Our starting design is a nanobody, a single antibody domain, set against a phosphotransferase system EIIB component type 2/3 domain-containing protein from Eubacteriales. Every structure and outcome here is predicted, and none rests on binding measurements.

The target sequence: MARAFKILSACGSGIATSSHVATSIRQGMADRGVNVEVRTCGVNEMSGLIDNVKPTIIVSTTSLESVRNVGDIKVMSGVPLLTGIGKNQFFDEMEGYLKSIS

The starting nanobody: QVKLEESGGGLVQAGGSLRLSCAASGRTYSLDEMGWFRQTPGKERELVAAINLEDGDTHYADSVKGRFTISRDNAKSTVYLQMNSLKPEDTAVYYCAAFSERGLKVYWGPGTQVTVSS

This is the structural model for those sequences.
């Protein structure tokens, strides 16, 4: 069984867009044959979830300045998934990174 | 840092038109994209239209293609949403959004109500 890469997705304005971003990541990576698990959270929960989930990538549509433990984790903007502009480039970058560390 | 103010919402009969405006102020030179989202009670905000402020690339939700047009005036740090052929299904609160630092900062306006009566 292939192991799933763990993606943590953050939005700053409540739950309005977080489910859409997560769904887009799951579908985009499934289309490219990359197995991912996506967890959503608000920025206030992120430090604790980083420790528990140990994500490979953080996707964010909000500032992470208040998050103390981002460290060297790859950060990608979720905006292309919200706006639809640059979606393929987003998926190319995510796929390329995940394959480079697998 | 960035403040967004929407205007132009209101009540209109089906088949009518409205033009929404969103003026950005503050650190507007850092903005990469702007767009419009809409929300009905009990649902997530959904994309309506977005525009890249550098090259003018646009994207539209399927439900509004051919009826709505997003445009920009970079000198005024303002985007517009021209909404034609309005349907009752377009009734929602419309939110302006602005995106900076390659999307690590998202700003939202307070929203403006659009109501389309049949």
């Amino acid at each position: 069984m292939a192991r799933a890469f763990k993606i943590l997705s953050a939005c700053g304005s409540g739950i309005a867009t977080s489910s859409h971003v997560a769904t887009s990541i799951r579908q985009g990576m499934a289309d490219r044959g990359v197995n991912v698990e996506v967890r959503t959270c608000g920025v206030n929960e992120m430090s604790g979830l980083i420790d528990n989930v140990k994500p490979t990538i953080i996707v964010s549509t909000t500032s992470l300045e208040s998050v103390r433990n981002v460290g060297d984790i790859k950060v990608m903007s979720g905006v292309p998934l919200l706006t639809g502009i640059g979606k393929n480039q987003f998926f190319d970058e995510m796929e390329g990174y995940l394959k480079s560390i697998s | 840092q960035v403040k967004l103010e929407e205007s132009g919402g209101g009540l209109v009969q089906a088949g009518g038109s409205l033009r929404l405006s969103c003026a950005a102020s503050g650190r507007t030179y850092s903005l990469d994209e702007m767009g419009w989202f809409r929300q009905t009670p009990g649902k997530e905000r959904e994309l309506v239209a977005a525009i890249n402020l550098e090259d003018g690339d646009t994207h539209y939700a399927d439900s509004v293609k051919g009826r709505f047009t997003i445009s920009r005036d970079n000198a005024k740090s303002t985007v517009y949403l021209q909404m034609n052929s309005l349907k009752p299904e377009d009734t929602a609160v419309y939110y302006c959004a602005a995106f900076s630092e390659r999307g690590l900062k998202v700003y939202w306006g307070p929203g403006t109500q659009v109501t389309v009566s049949s």

We number residues sequentially along each chain, without an antibody numbering scheme. The nanobody's CDR3 loop lies across the target's T61, S63, V75, S77 and V79. Its CDR1, CDR2 and framework gather around the target's L82 to I85, while framework residues E44 and W108 reach the target's S19 and S13. Every swap is in the nanobody, and we compare each trial with the current lead, the best design so far.

## Trial 1: T58G

We begin in CDR2, where T58 just grazes the target's I85, and swap it for glycine.

The result is a large predicted loss, with no reliable pose. So faint a contact hardly explains that; glycine may instead loosen the backbone supporting the nanobody's H59.

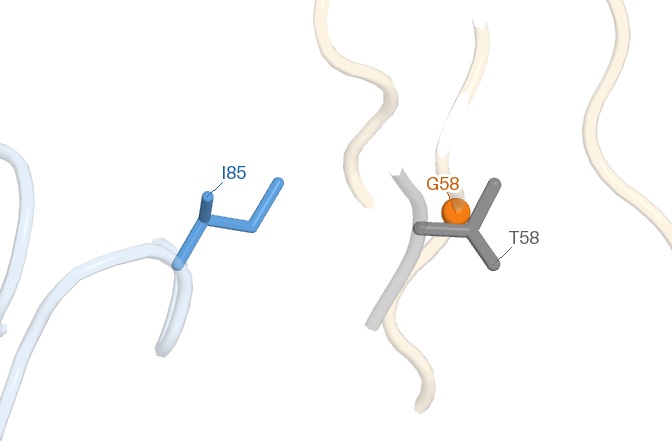
T58G near the target's I85, overlaid on the earlier pose, with the old side chain gray, the new residue orange and the target blue. Only one of the repeated predictions is pictured each time, with dashes for its possible hydrogen bonds; the description keeps to bonds found in a majority of the models.

## Trial 2: A50F and H59S

Staying in CDR2, we enlarge A50, which rests on the target's T83, and shrink H59, which covers T83 and G84.

Predicted affinity is lower, and the placement becomes uncertain. Phenylalanine may crowd T83, or serine may leave it uncovered; we cannot separate the two.

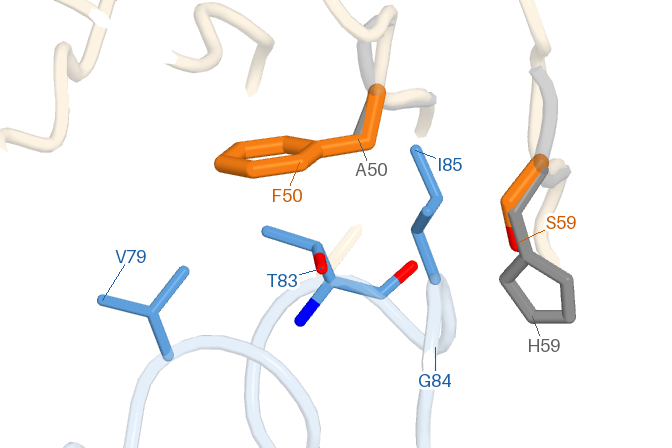
A50F and H59S overlaid on the earlier pose, beside the target's V79, T83, G84 and I85.

## Trial 3: R102Q and V106I

Now to CDR3. R102, whose backbone hydrogen-bonds to the target's S77, becomes glutamine. V106, lying against the target's T61, becomes isoleucine.

Together they bring a large predicted loss and no convincing pose. Glutamine could make the same backbone bond, so the contacts offer little explanation. The lost charge or isoleucine's extra bulk might matter.

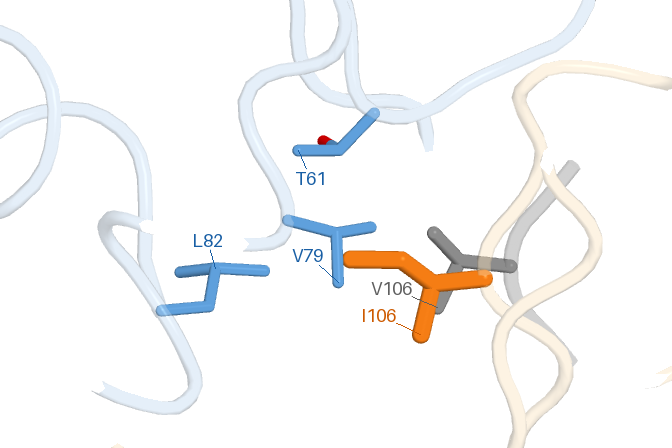
V106I overlaid on the earlier pose, near the target's T61, V79 and L82.

## Trial 4: E33M and E101M

Two glutamates become methionine. In CDR1, E33 hydrogen-bonds to the target's T83 and leans on I85. In CDR3, E101 has no lasting contact.

We get a predicted gain, and this pair enters the current lead. M101 settles on the target's V79, while M33 only brushes I85. Elsewhere, the nanobody's L104 gives up a backbone bond to the target's S63 and picks up L64, and H59 trades the target's G84 for I85. Flexible, nonpolar side chains plausibly suit this hydrophobic patch better than charges that need water, though the credit belongs to the pair.

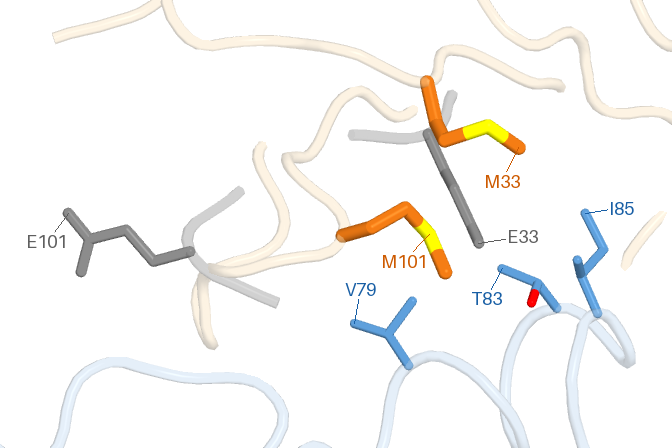
E33M and E101M with the target's V79, T83 and I85.

## Trial 5: H59Q

In the current lead, CDR2's H59 rests against the target's I85. We try glutamine.

This swap gives a predicted loss. Q59 still reaches I85, and the nanobody's L104 even adds a backbone bond to the target's T62, so the contacts don't account for it. Perhaps a flat ring covers isoleucine better than a flexible amide.

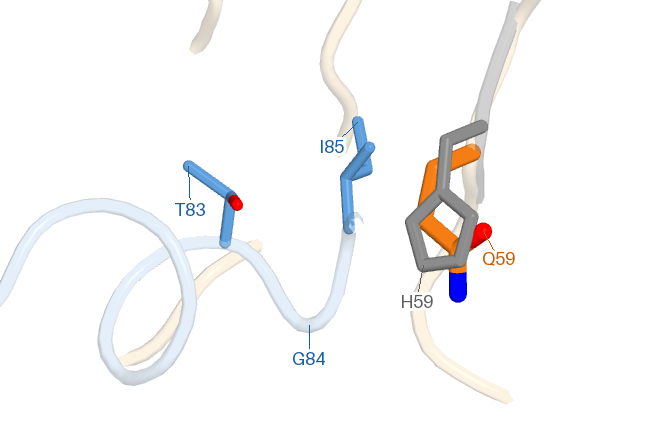
H59Q beside the target's T83, G84 and I85.

## Trial 6: H59Y and K105R

This time H59, on the target's I85, becomes tyrosine. CDR3's K105, which skims the target's T61 to S63, becomes arginine.

Predicted affinity is essentially unchanged, so we keep the current lead. Y59 maintains the I85 contact, and R105 lies against T62. That fits a preference for a ring at 59, although the two effects could cancel.

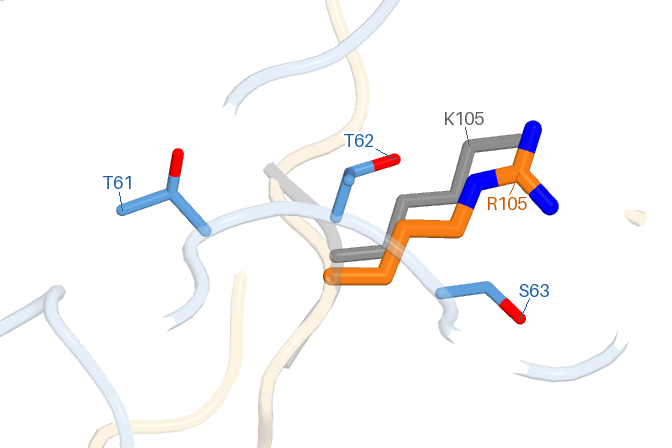
K105R beside the target's T61, T62 and S63.

## Trial 7: F99I and V106D

CDR3's F99 spans the target's V79 and T83, and V106 now shares a backbone hydrogen bond with the target's T61. They become isoleucine and aspartate.

The predicted loss is large, and no dependable pose emerges. Isoleucine lacks the ring's broad face, and aspartate may put a charge in a sheltered spot. Either could be costly.

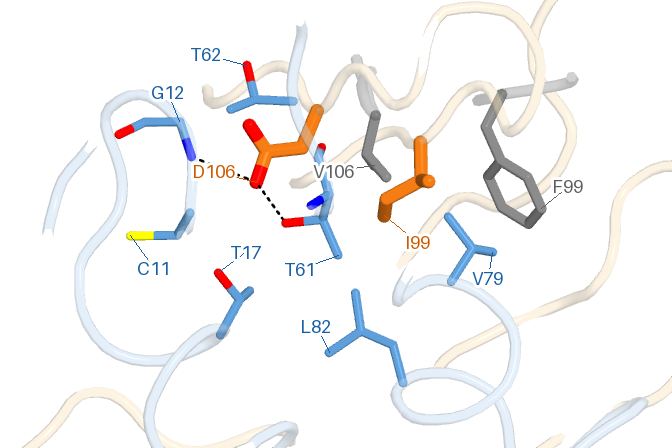
F99I and V106D amid target residues including T61, T62, V79 and L82.

## Trial 8: K105R

Here we make K105R alone, replacing the lysine that skims the target's T61 to S63.

Predicted affinity holds level, and the swap is not kept. Arginine touches that loop just as lightly, probably leaving its charge in solvent. By inference, H59Y was roughly neutral too.

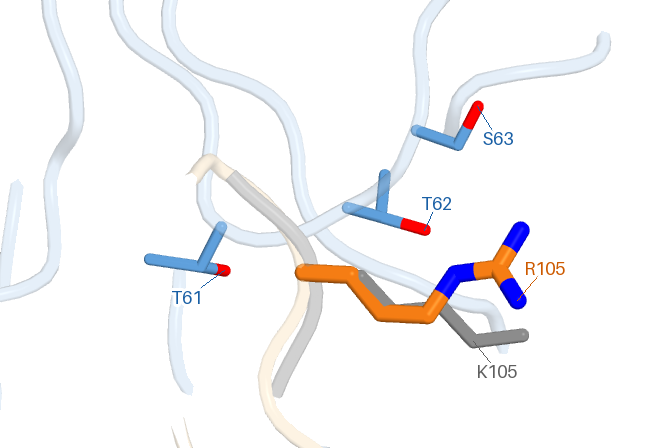
K105R on its own, with the target's T61, T62 and S63.

## Trial 9: L104E and K105T

CDR3's L104 nestles among the target's L64, V75 and S77. It becomes glutamate, while K105, at the edge of the target's T61 to S63, becomes threonine.

Predicted affinity is much lower, with no trustworthy placement. A charge beside leucine and valine is the likelier problem, but threonine could also disturb the nanobody's loop.

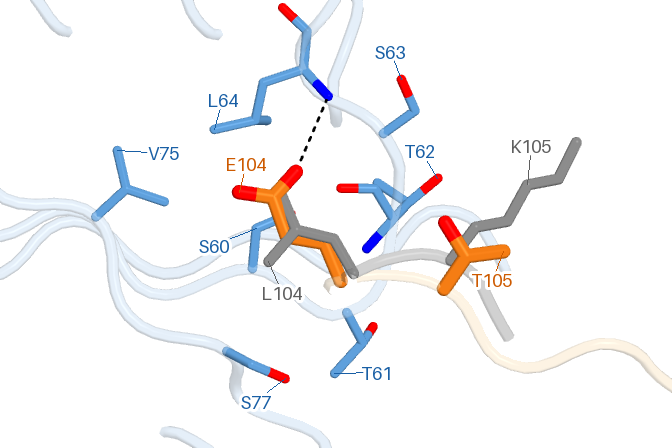
L104E and K105T near the target's S60 to L64, V75 and S77.

## Trial 10: G103A and V106Y

CDR3's G103, lightly touching the target's S77 and V79, becomes alanine. V106, backbone-bonded to the target's T61, becomes tyrosine.

We see a large predicted loss, and the pose is unresolved. The loop may need a bend that only glycine makes easily, or tyrosine may be too big for the space.

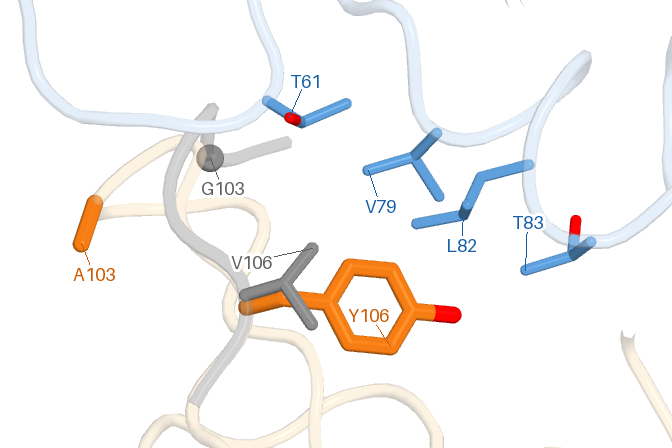
G103A and V106Y overlaid on the earlier pose, with the target's T61, V79, L82 and T83.

## Trial 11: F99Y and L104K

We add a hydroxyl to F99, over the target's V79 and T83, and put lysine in place of L104, by the target's L64, V75 and S77.

Predicted affinity comes out far lower, without a credible pose. Both swaps bring polar groups into largely nonpolar contacts, where shedding water may go unrepaid.

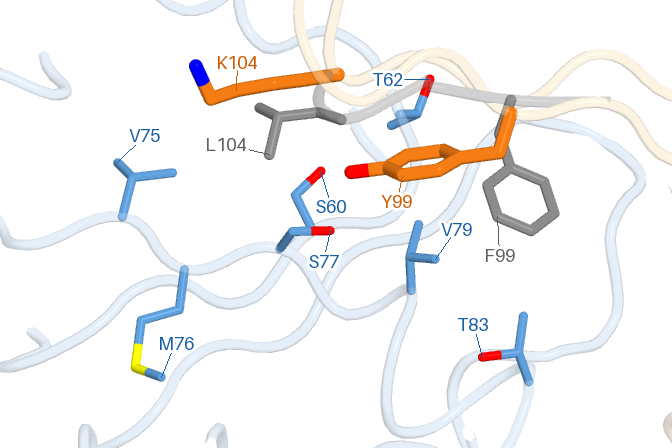
F99Y and L104K overlaid on the earlier pose, near target residues including V75, S77, V79 and T83.

## Trial 12: L104N and V106I

L104, against the target's L64, V75 and S77, becomes asparagine. V106, with its backbone bond to the target's T61, becomes isoleucine.

There is no appreciable change in predicted affinity, and the current lead stays. The pose shifts, however. N104 hydrogen-bonds to the target's S60 and the backbone of T62, and its own backbone pairs with S63. I106 leans on T61, while the nanobody's E44 loses its bonds to the target's S19 and H20.

A small amide seems able to trade hydrophobic packing for hydrogen bonds. Isoleucine's acceptance here also casts suspicion on R102Q in trial 3, though the background differs.

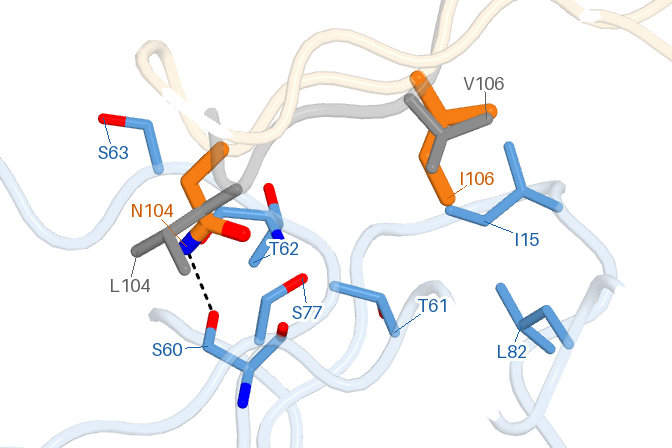
L104N and V106I with target residues including S60 to S63 and S77.

## Trial 13: F99H and L104Y

F99, covering the target's V79 and T83, becomes histidine. L104, tucked against the target's L64, V75 and S77, becomes tyrosine.

A large predicted loss follows, with no settled pose. Histidine is smaller and more polar than phenylalanine, and tyrosine may overfill leucine's space. Either might be responsible.

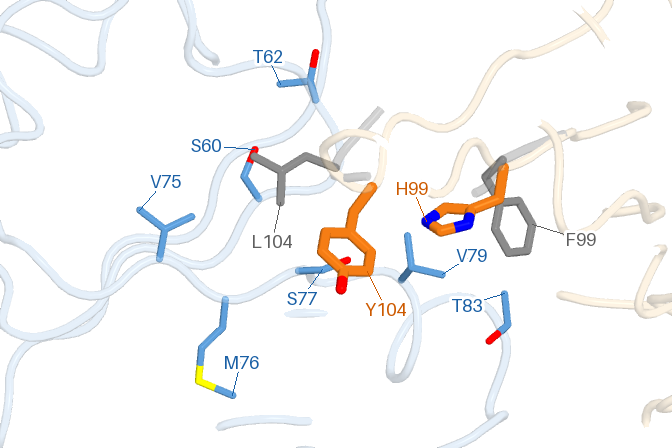
F99H and L104Y overlaid on the earlier pose, near target residues including V75, S77, V79 and T83.

## Trial 14: L104V and V106L

Next we exchange two side chains: L104, on the target's L64, V75 and S77, becomes valine, and V106, bonded to the target's T61, becomes leucine.

Predicted affinity is lower. V104 keeps S77, meets S60 and T61, and forms a backbone bond with T62, but leaves L64 and V75. L106 loses the T61 bond and merely grazes T61 and L82. Both remain hydrophobic, so reach and branching probably matter.

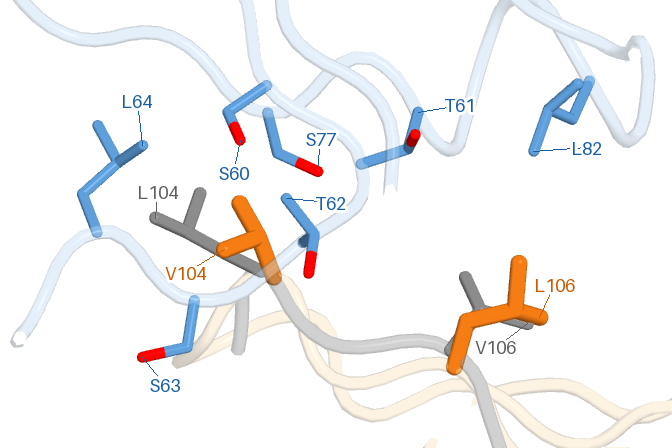
L104V and V106L beside the target's S60 to L64, S77 and L82.

## Trial 15: F99W and L104S

Tryptophan replaces F99 over the target's V79 and T83, and serine replaces L104 beside the target's L64, V75 and S77.

This pair produces a large predicted loss and no firm placement. Tryptophan may crowd the target's helix, while serine may be too short for either leucine's packing or asparagine's bonds.

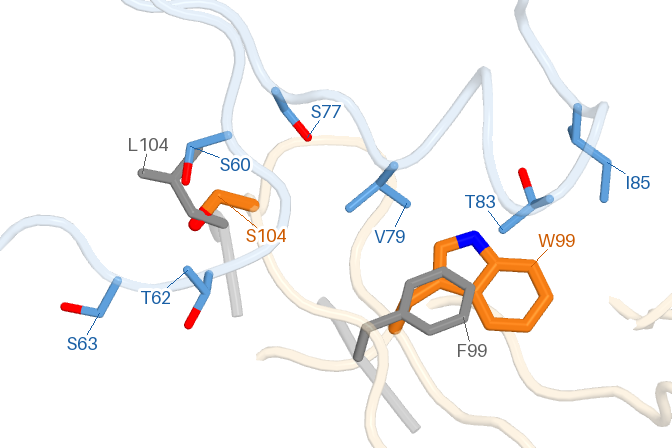
F99W and L104S near target residues including S63, S77, V79 and T83.

## Trial 16: L104W

Now L104 alone changes, putting tryptophan where leucine meets the target's L64, V75 and S77.

Predicted affinity is far lower. W104 touches T62, V75 and S77 but misses L64, and the nanobody's E44 loses its hold on the target's A16 and S19. The bulky ring probably disturbs how the whole nanobody sits, and this time a single swap is responsible.

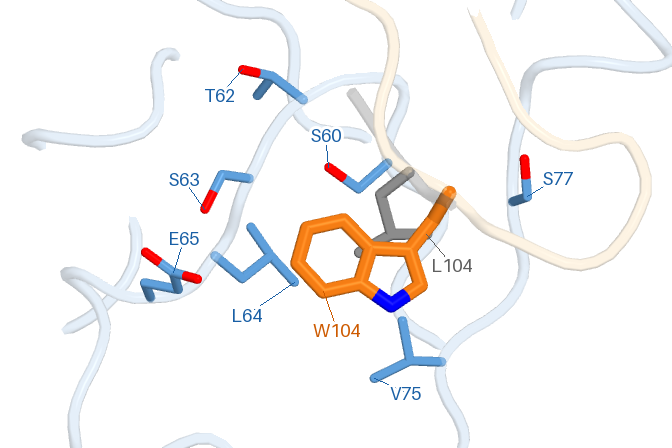
L104W among target residues including T62, L64, V75 and S77.

## Trial 17: V106T

V106 bonds to the target's T61 through its backbone. Threonine keeps valine's branched shape but replaces a methyl with a hydroxyl.

The swap delivers a predicted gain and joins the current lead. The T106 side chain hydrogen-bonds to T61's backbone. The nanobody's M33 now lies on the target's T83 and I85, and A50 returns to T83, although E44 releases the target's S19 and H20. Threonine probably suits this spot by adding a polar partner without adding bulk.

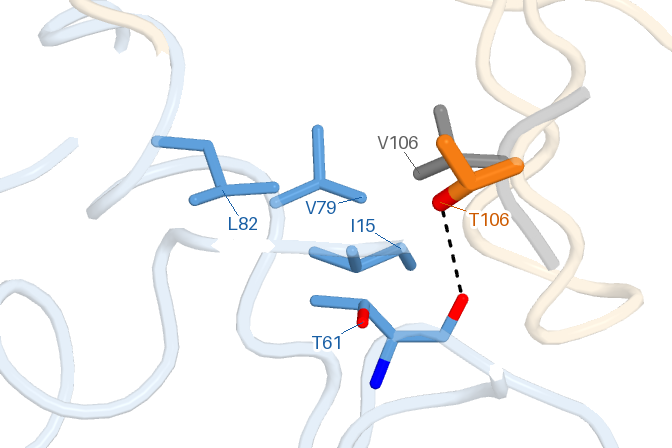
V106T with the target's I15, T61, V79 and L82.

## Trial 18: N52R and S100D

CDR2's N52, just brushing the target's I85, becomes arginine. CDR3's S100, which has no consistent target contact, becomes aspartate.

Predicted affinity is higher, and both swaps are kept. R52 rests on I85, plausibly using its long hydrocarbon stem. D100 still makes no lasting contact, but it might influence the loop's shape, so we cannot credit arginine alone.

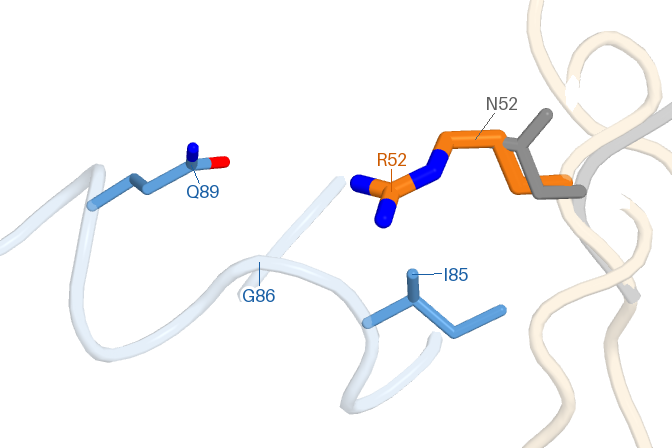
N52R near the target's I85, G86 and Q89.

## What this target wants

That brings us to the best design overall, carrying E33M, N52R, S100D, E101M and V106T. It has a confidently modelled interface and a large predicted gain over the start.

Its sequence: QVKLEESGGGLVQAGGSLRLSCAASGRTYSLDMMGWFRQTPGKERELVAAIRLEDGDTHYADSVKGRFTISRDNAKSTVYLQMNSLKPEDTAVYYCAAFDMRGLKTYWGPGTQVTVSS

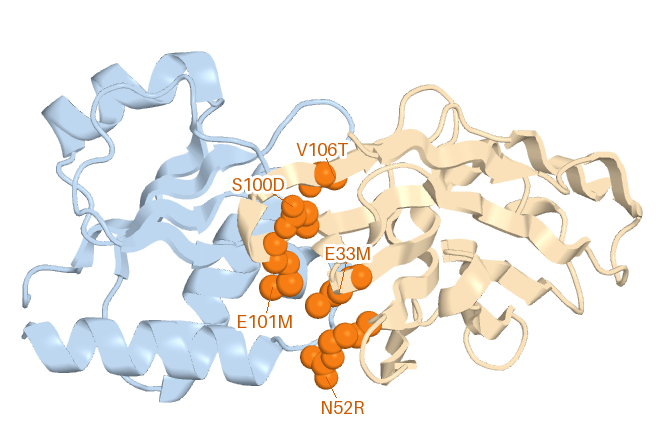
The final complex, with the target pale blue, the nanobody pale orange and the changed side chains as orange spheres.

The predictions favor uncharged packing over the target's V79, P80 and T83, extending to I85. The nanobody's M101 covers V79 and P80, F99 spans V79 and T83, and M33, L47 and A50 surround T83. Beside I85, they favor a ring at binder position 59 and accommodate arginine's long chain at 52. At the edge, framework R45 bonds to the backbone of the target's G14, and W108 rests on I15.

Along the target's S60 to L64, the predictions favor close fit and hydrogen bonds: threonine at binder position 106, and leucine at 104, with asparagine a possible alternative alongside V106I. Position 105 takes lysine or arginine equally.

They argue directly against tryptophan at 104, glycine at 58 and glutamine at 59. More tentatively, because those swaps came in pairs, they favor keeping F99, R102 and G103, and avoiding charges or large rings at 104 and 106.